Substitutions in a minibinder against an archaeal MIP18 family-like protein

The target is a MIP18 family-like domain-containing protein from Archaea.

Target sequence: MPRFDEVGEALSKVISIMHSKSIVELDMVEAVNIDGNSVYVKLRPPENCLCPYPFFLAALAEKRIKKIENVDKVRVDVILKSITHG

Starting binder sequence: QNIVIILKRLIEKADSIKALFYVLQVILQAYGKGKIDDNEAKELQKIFIKRFKDLLKKQKDEKLAEQYREVLGDDPDIIYIAFKKYRRYIE

Structure prediction before any mutation:
């Protein structure tokens, strides 16, 4: 079973080149749930737009979390704000 | 109407790592809208990664260059995985 601190450290290494900051420094980590050897993360990007770049960051996060020894399944989802909230 | 040729030119014209990652957003959007197929997306991924490595060689800040190099790691399909995530979300 992976520990929360292991997941947190992996997330801190996910760097957004566009912002020159980690996704943790950008306060993008909305939720982390660990269920046995499965890890689920929700990311909320700081930009209020339907931008595809955060999905690249989600893919990076999945890759880093998957490297943790006791992780079998990883899913990182992006939560985007509605464009209609003008 | 060869969107792939246009995207290749945008990759090659990017003269900084940040500019290259703005081009990444354009490529992701084109894939999400169905303007390029899976084979074209994988081709553009290879060209993008090659350009990224070329620009890293020119990066004089070695600490920053190492940080950016780790962004892509060794996974040849990391950007393709992002393509699939984005398209699934906008369906």
């Amino acid at each position: 079973m992976p520990r929360f601190d292991e997941v947190g450290e992996a997330l801190s290494k996910v760097i957004s080149i566009m912002h020159s900051k980690s996704i943790v420094e950008l306060d993008m980590v909305e939720a982390v749930n660990i269920d046995g050897n499965s890890v689920y993360v929700k990311l909320r990007p700081p930009e209020n737009c339907l931008c595809p770049y955060p999905f690249f960051l989600a893919a990076l996060a999945e890759k880093r979390i998957k490297k943790i020894e006791n992780v079998d399944k990883v899913r990182v989802d992006v939560i985007l704000k509605s464009i209609t909230h003008g | 109407q060869n969107i792939v040729i246009i995207l290749k030119r945008l990759i090659e014209k990017a003269d900084s790592i940040k500019a290259l990652f703005y081009v990444l957003q354009v490529i992701l959007q084109a894939y999400g809208k169905g303007k390029i197929d899976d084979n074209e997306a994988k081709e553009l991924q290879k060209i993008f990664i090659k350009r990224f490595k070329d620009l890293l060689k020119k990066q004089k800040d070695e600490k920053l260059a190492e940080q950016y190099r780790e962004v892509l790691g060794d996974d040849p399909d990391i950007i393709y995985i992002a393509f699939k995530k984005y398209r699934r979300y906008i369906e």

Every structure described here, and every gain, loss or lack of change in binding, was computed rather than measured.

As far as binding the target goes, F52I was predicted to be neutral relative to the starting design, which served as the baseline. F52, in the binder's third helix, only grazed target I17, and isoleucine made no lasting contact. A smaller hydrophobic residue seemed adequate at this marginal position, but the substitution was not kept.

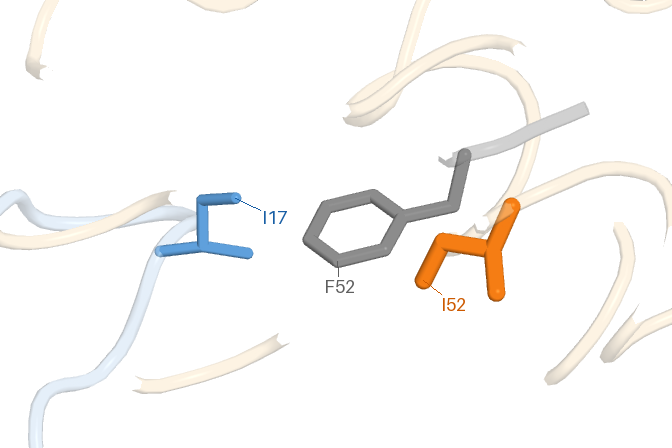
F52I beside target I17, with the old side chain in gray, the new one in orange and the target in blue. Here and below, any dashes link polar atoms that lie close in one sampled model; the description keeps to bonds found in a majority of the models.

After F21Q, the binder was predicted to hold the target more loosely than the baseline did. F21, in the second helix, lay against target I17, Y53 and F56, whereas glutamine reached only target M18. A polar amide was probably a poor substitute for a ring covering this hydrophobic patch.

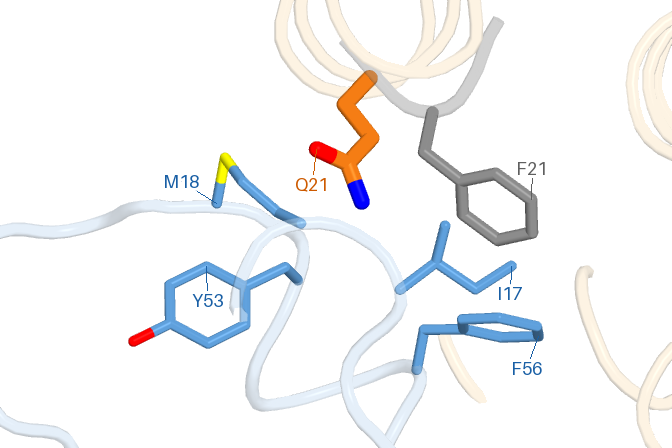
F21Q with target I17, M18, Y53 and F56.

When V71M was put into the binder, predicted affinity held steady. In the fourth helix, valine had touched target I17 and F56. Methionine instead met target V14, I15 and L60, and its backbone formed a hydrogen bond with target K63. Meanwhile, binder Y22, L24 and Q25 lost contacts. Gains and losses apparently balanced, and valine stayed.

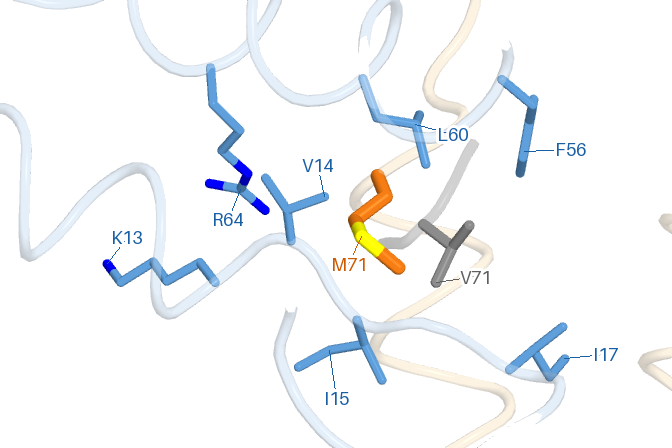
V71M with nearby target residues, including V14, I15, I17, F56 and L60.

Q25D was neutral for predicted binding. Glutamine, in the second helix, had rested against target Y53. Aspartate lay against target L50 and P52 and hydrogen-bonded to the Y53 backbone, while a salt bridge between binder E70 and target R64 disappeared. A short polar residue seemed to fit here without offering a net gain, and the baseline was unchanged.

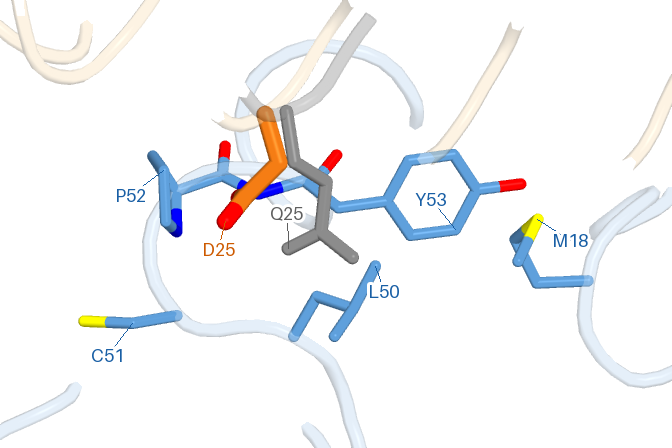
Q25D with target M18, L50, C51, P52 and Y53.

With F52Q, the binder's computed grip was looser than the baseline's. The faint contact with target I17 vanished, and binder V71 and I78 both came away from target F56. Isoleucine had given up the same faint contact without penalty, so the likelier problem was polarity: position 52 may need a hydrophobic residue to support the binder's own helices.

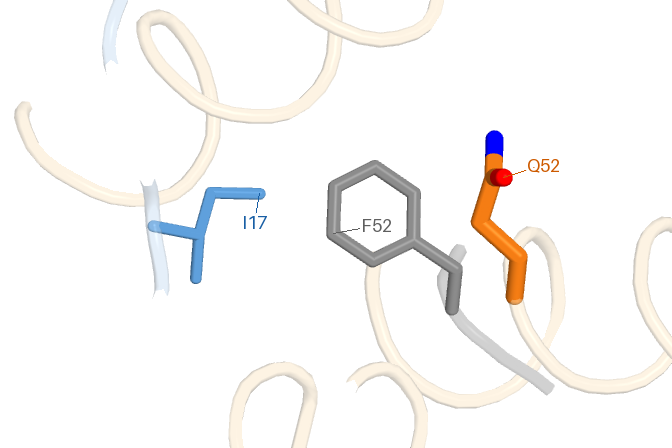
F52Q beside target I17.

Introducing F21M/E66R raised predicted affinity. Methionine preserved the phenylalanine's contacts with target I17, Y53 and F56 and added M18, as might suit a flexible, nonpolar chain on an uneven hydrophobic surface. Position 66, in the fourth helix, had no stable target contact with either side chain. Nearby, binder Q67 and Y68 gained hydrogen bonds to the backbone of target K13 and I15, respectively, although the E70 salt bridge was lost. Neither substitution was tested alone, so the credit belonged to the pair, which became the new baseline.

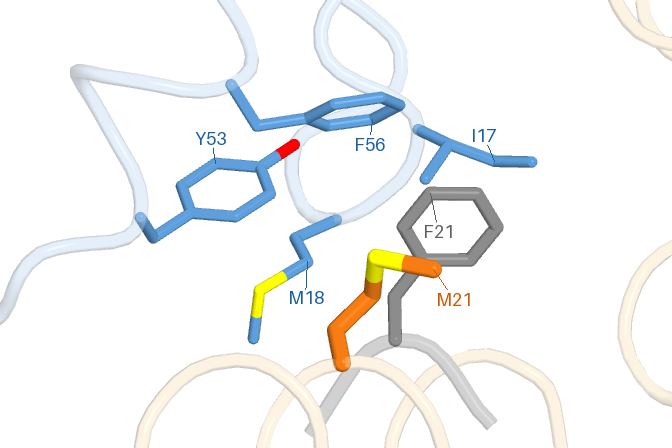
F21M with target I17, M18, Y53 and F56.

For predicted binding, Y89A was beneficial. Near the end of the fifth helix, tyrosine had touched target F55 and L80 and hydrogen-bonded to the L80 backbone. Alanine retained only the F55 contact, while binder L64 gained one with target I17. Removing a bulky ring at the edge may have let the rest of the binder settle better, though the contacts alone did not establish this. Y89A joined F21M/E66R in the baseline.

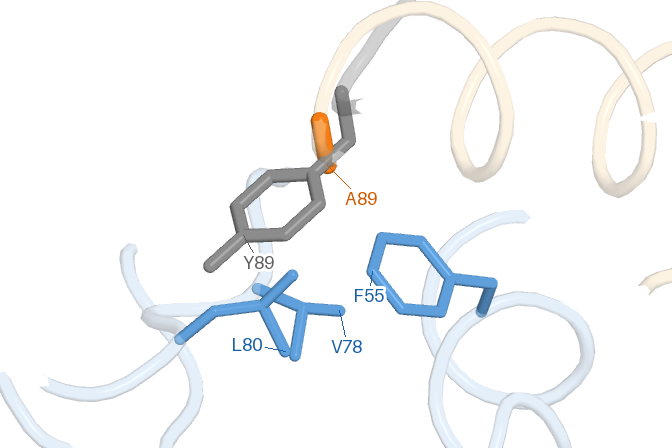
Y89A with target F55, V78 and L80.

After I78V, the binder was expected to hold on far more loosely than the baseline. Valine at this fifth-helix position touched the same target residues as isoleucine: A59, L60 and K63. Elsewhere, however, binder L64 left target I15 and I17, and binder Y68 lost its hydrogen bond to the I15 backbone. Shortening the side chain by one carbon may have shifted how the helices sat, a cost that new contacts from binder Q67, V71 and L72 did not offset.

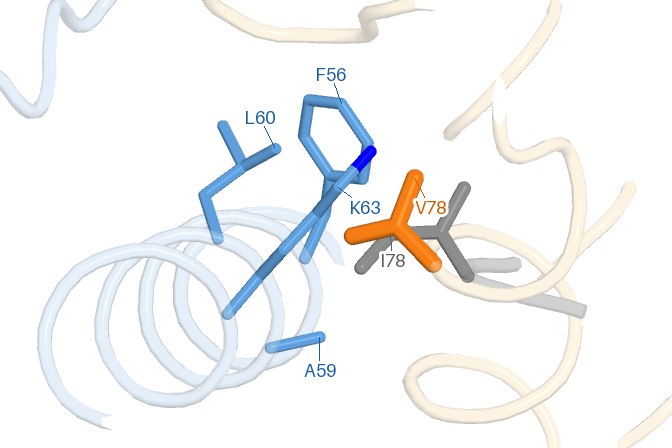
I78V with target F56, A59, L60 and K63.

Putting A65R into the binder made predicted affinity fall sharply. Neither side chain at this fourth-helix position made a steady target contact, so there was no direct explanation. However, neighboring L64 lost target I15, and binder Y68 lost its hydrogen bond to the backbone of target I17. A long, charged residue in place of alanine may have disturbed the helix that presented them.

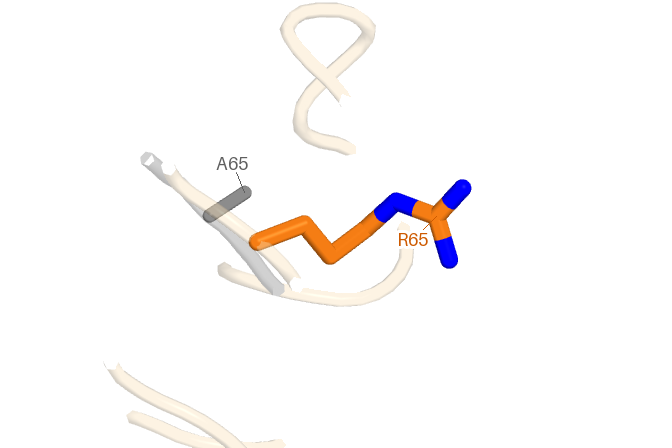
A65R, with no target residue close enough to be drawn.

L64F/R87K was predicted to be strongly detrimental to binding. In the fourth helix, leucine had touched both target I15 and I17, but phenylalanine reached only I15, and the bond from binder Y68 to the I17 backbone was again lost. Position 87, in the fifth helix, stayed clear of the target before and after. A poorly fitting ring at 64 was a plausible cause, but the paired lysine could not be cleared of blame.

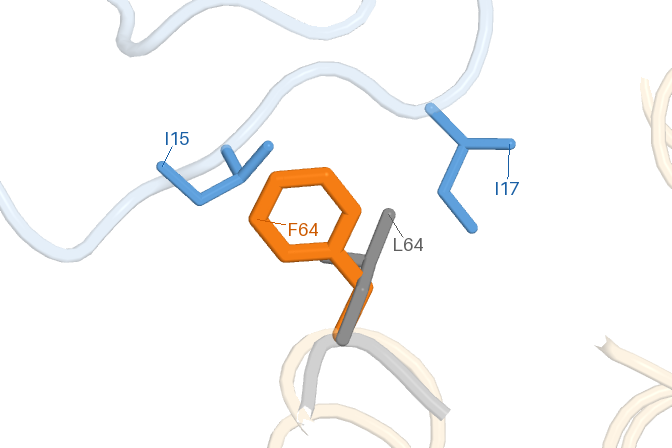
L64F with target I15 and I17.

With Q25R/K85N, the modelled hold on the target was much weaker than the baseline's. Binder Q25 had by now been lying against target C51, P52 and Y53, and arginine kept only P52. In the fifth helix, K85 had touched target A58, formed a salt bridge with E62 and hydrogen-bonded to the V76 backbone. Asparagine, shorter and uncharged, managed only a hydrogen bond to E62. Both positions lost interactions, so either or both could have caused the drop.

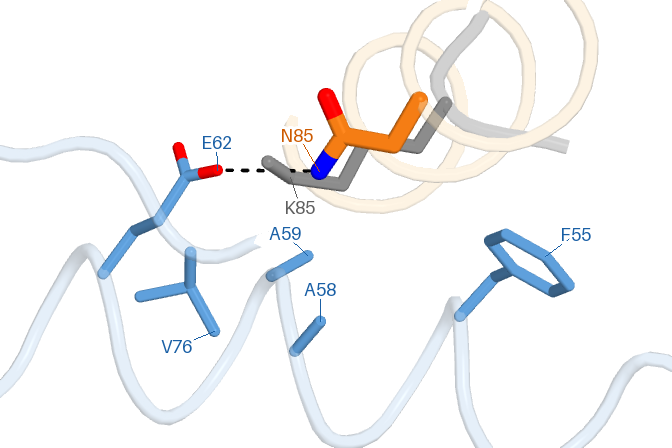
K85N with target F55, A58, A59, E62 and V76.

When Q59D/Q67R went into the binder, predicted affinity fell. Q59, in a binder loop, had just brushed target I17, and aspartate made no stable contact. At 67, arginine lay against target K13 and I15 but lacked the glutamine's hydrogen bond to the K13 backbone. Binder Y68 also lost its bond to the target I17 backbone. Giving up these polar links may have mattered, although the two substitutions could not be judged separately.

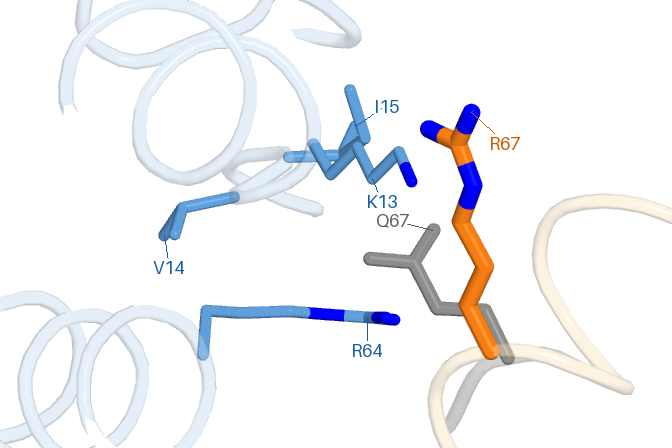
Q67R with target K13, V14, I15 and R64.

Q67M was detrimental to computed binding. Methionine touched target I15, but it had no amide with which to hydrogen-bond to the backbone of target K13. This single substitution gave cleaner evidence than the preceding pair that, in this baseline, the glutamine's bond was probably worth more than extra packing.

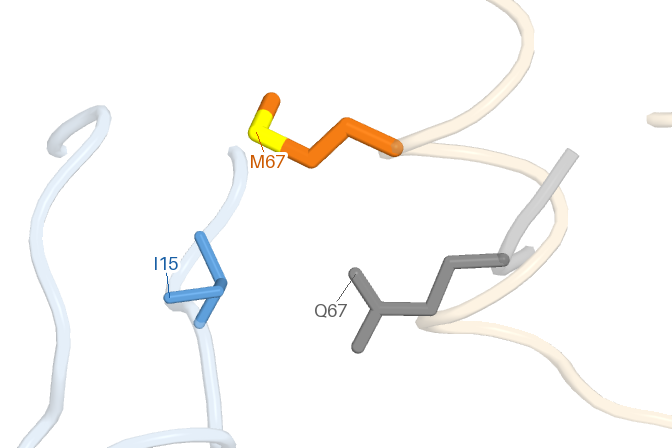
Q67M beside target I15, with the old binder laid onto the new pose.

After L24N/L64Y, the binder was predicted to hold the target far more loosely than the baseline did. L24, in the second helix, had rested on target F56, and binder L64 on target I15 and I17. The variant could not be placed on the target reliably, so its new contacts were unknown. Adding polarity at both hydrophobic sites, and bulk at 64, may have undermined the interface, but neither substitution could be singled out.

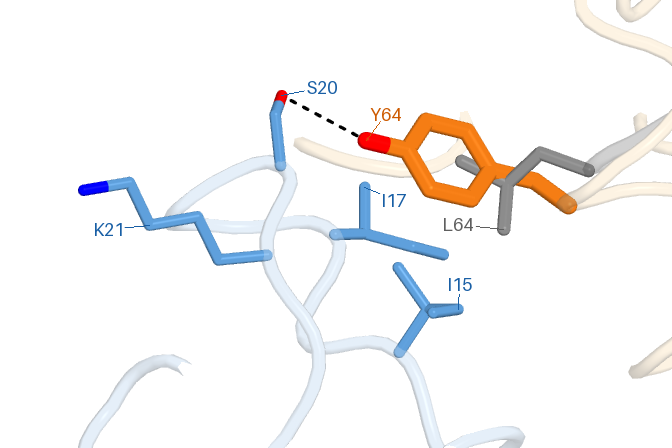
L64Y with target I15, I17, S20 and K21.

Introducing Q25N left predicted affinity about where it was. Asparagine retained the glutamine's contacts with target C51, P52 and Y53, added L50, and hydrogen-bonded to the backbone of L50, C51 and Y53. As with aspartate, more hydrogen bonding brought no clear benefit, perhaps because those groups had to give up bonds to water. Glutamine remained in the baseline.

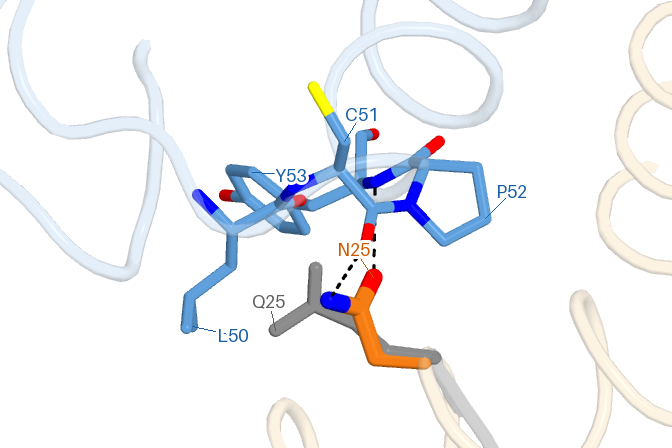
Q25N with target L50, C51, P52 and Y53.

As far as predicted binding goes, Y68F was highly detrimental. This fourth-helix tyrosine had hydrogen-bonded to the backbone of target I15 and I17 while packing against I17, F56 and L60. Phenylalanine kept the F56 and L60 contacts but lost the rest. Since the two residues differ only by a hydroxyl, that group most likely anchored the binder to this target loop.

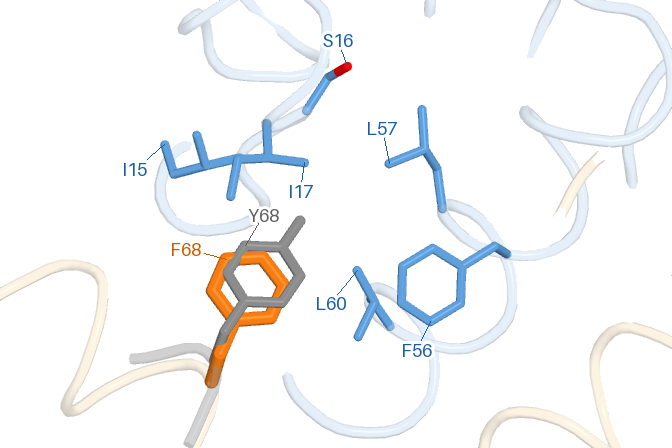
Y68F with target I15, S16, I17, F56, L57 and L60.

With L28M, the binder was predicted to hold on more tightly than the baseline did. Both side chains, in the second helix, rested on target P52. Elsewhere, binder K85 replaced I81 in touching target A59, and binder R88 no longer sat near the like-charged target R75. That repulsion had also disappeared in the weaker Q67 variants, so the contacts did not fully explain the gain. Flexible methionine may simply have fitted the proline better, and it was kept.

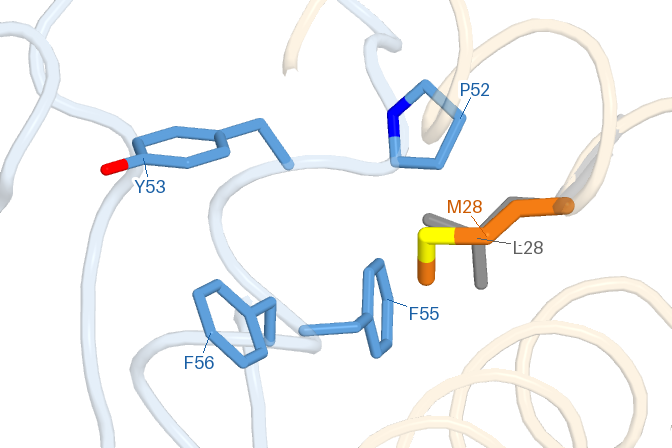
L28M with target P52, Y53, F55 and F56.

The best design overall was therefore F21M/L28M/E66R/Y89A. It was predicted to bind far better than the starting design, and its interface was modelled with confidence.

Final binder sequence: QNIVIILKRLIEKADSIKALMYVLQVIMQAYGKGKIDDNEAKELQKIFIKRFKDLLKKQKDEKLARQYREVLGDDPDIIYIAFKKYRRAIE

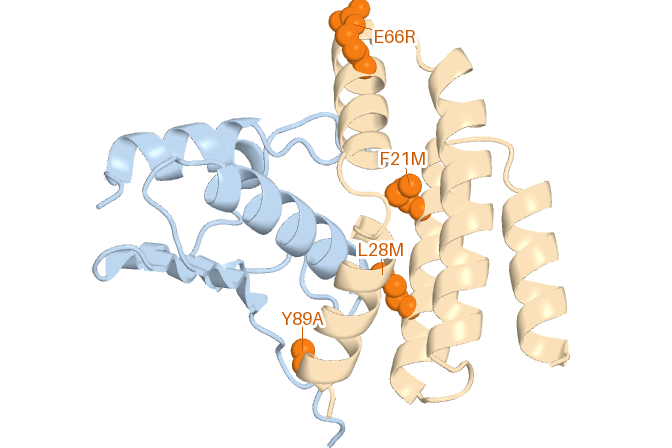
The final complex, with the target in pale blue, the binder in pale orange and the side chains that differ from the start as orange spheres.

Taken together, the predictions favored a binder that covered the target's hydrophobic surface, from I15, I17 and M18 across to P52, Y53, F55, F56 and L60, while hydrogen-bonding to the loop backbone beside it. The clearest requirements on the binder were tyrosine at 68, with its hydroxyl at the backbone of target I15 and I17, and isoleucine rather than valine at 78. Glutamine was preferred at 67, where it bonded to the backbone of target K13. Binder position 21 suited a sizeable nonpolar residue, 28 favored methionine, and 89 did better with alanine than tyrosine. Leucines at 24 and 64 and the lysine at 85, which paired with target E62, also looked worth preserving, although they were changed only in double substitutions.

There was more freedom at binder position 25, which accepted glutamine, asparagine or aspartate, and at 71, which accepted valine or methionine. The predictions argued against glutamine at the hydrophobic positions 21 and 52, against arginine in place of A65 and, more tentatively, against aromatic rings at 64. They also discouraged trading away the backbone hydrogen bonds made by binder Q67 and Y68 for a more hydrophobic side chain.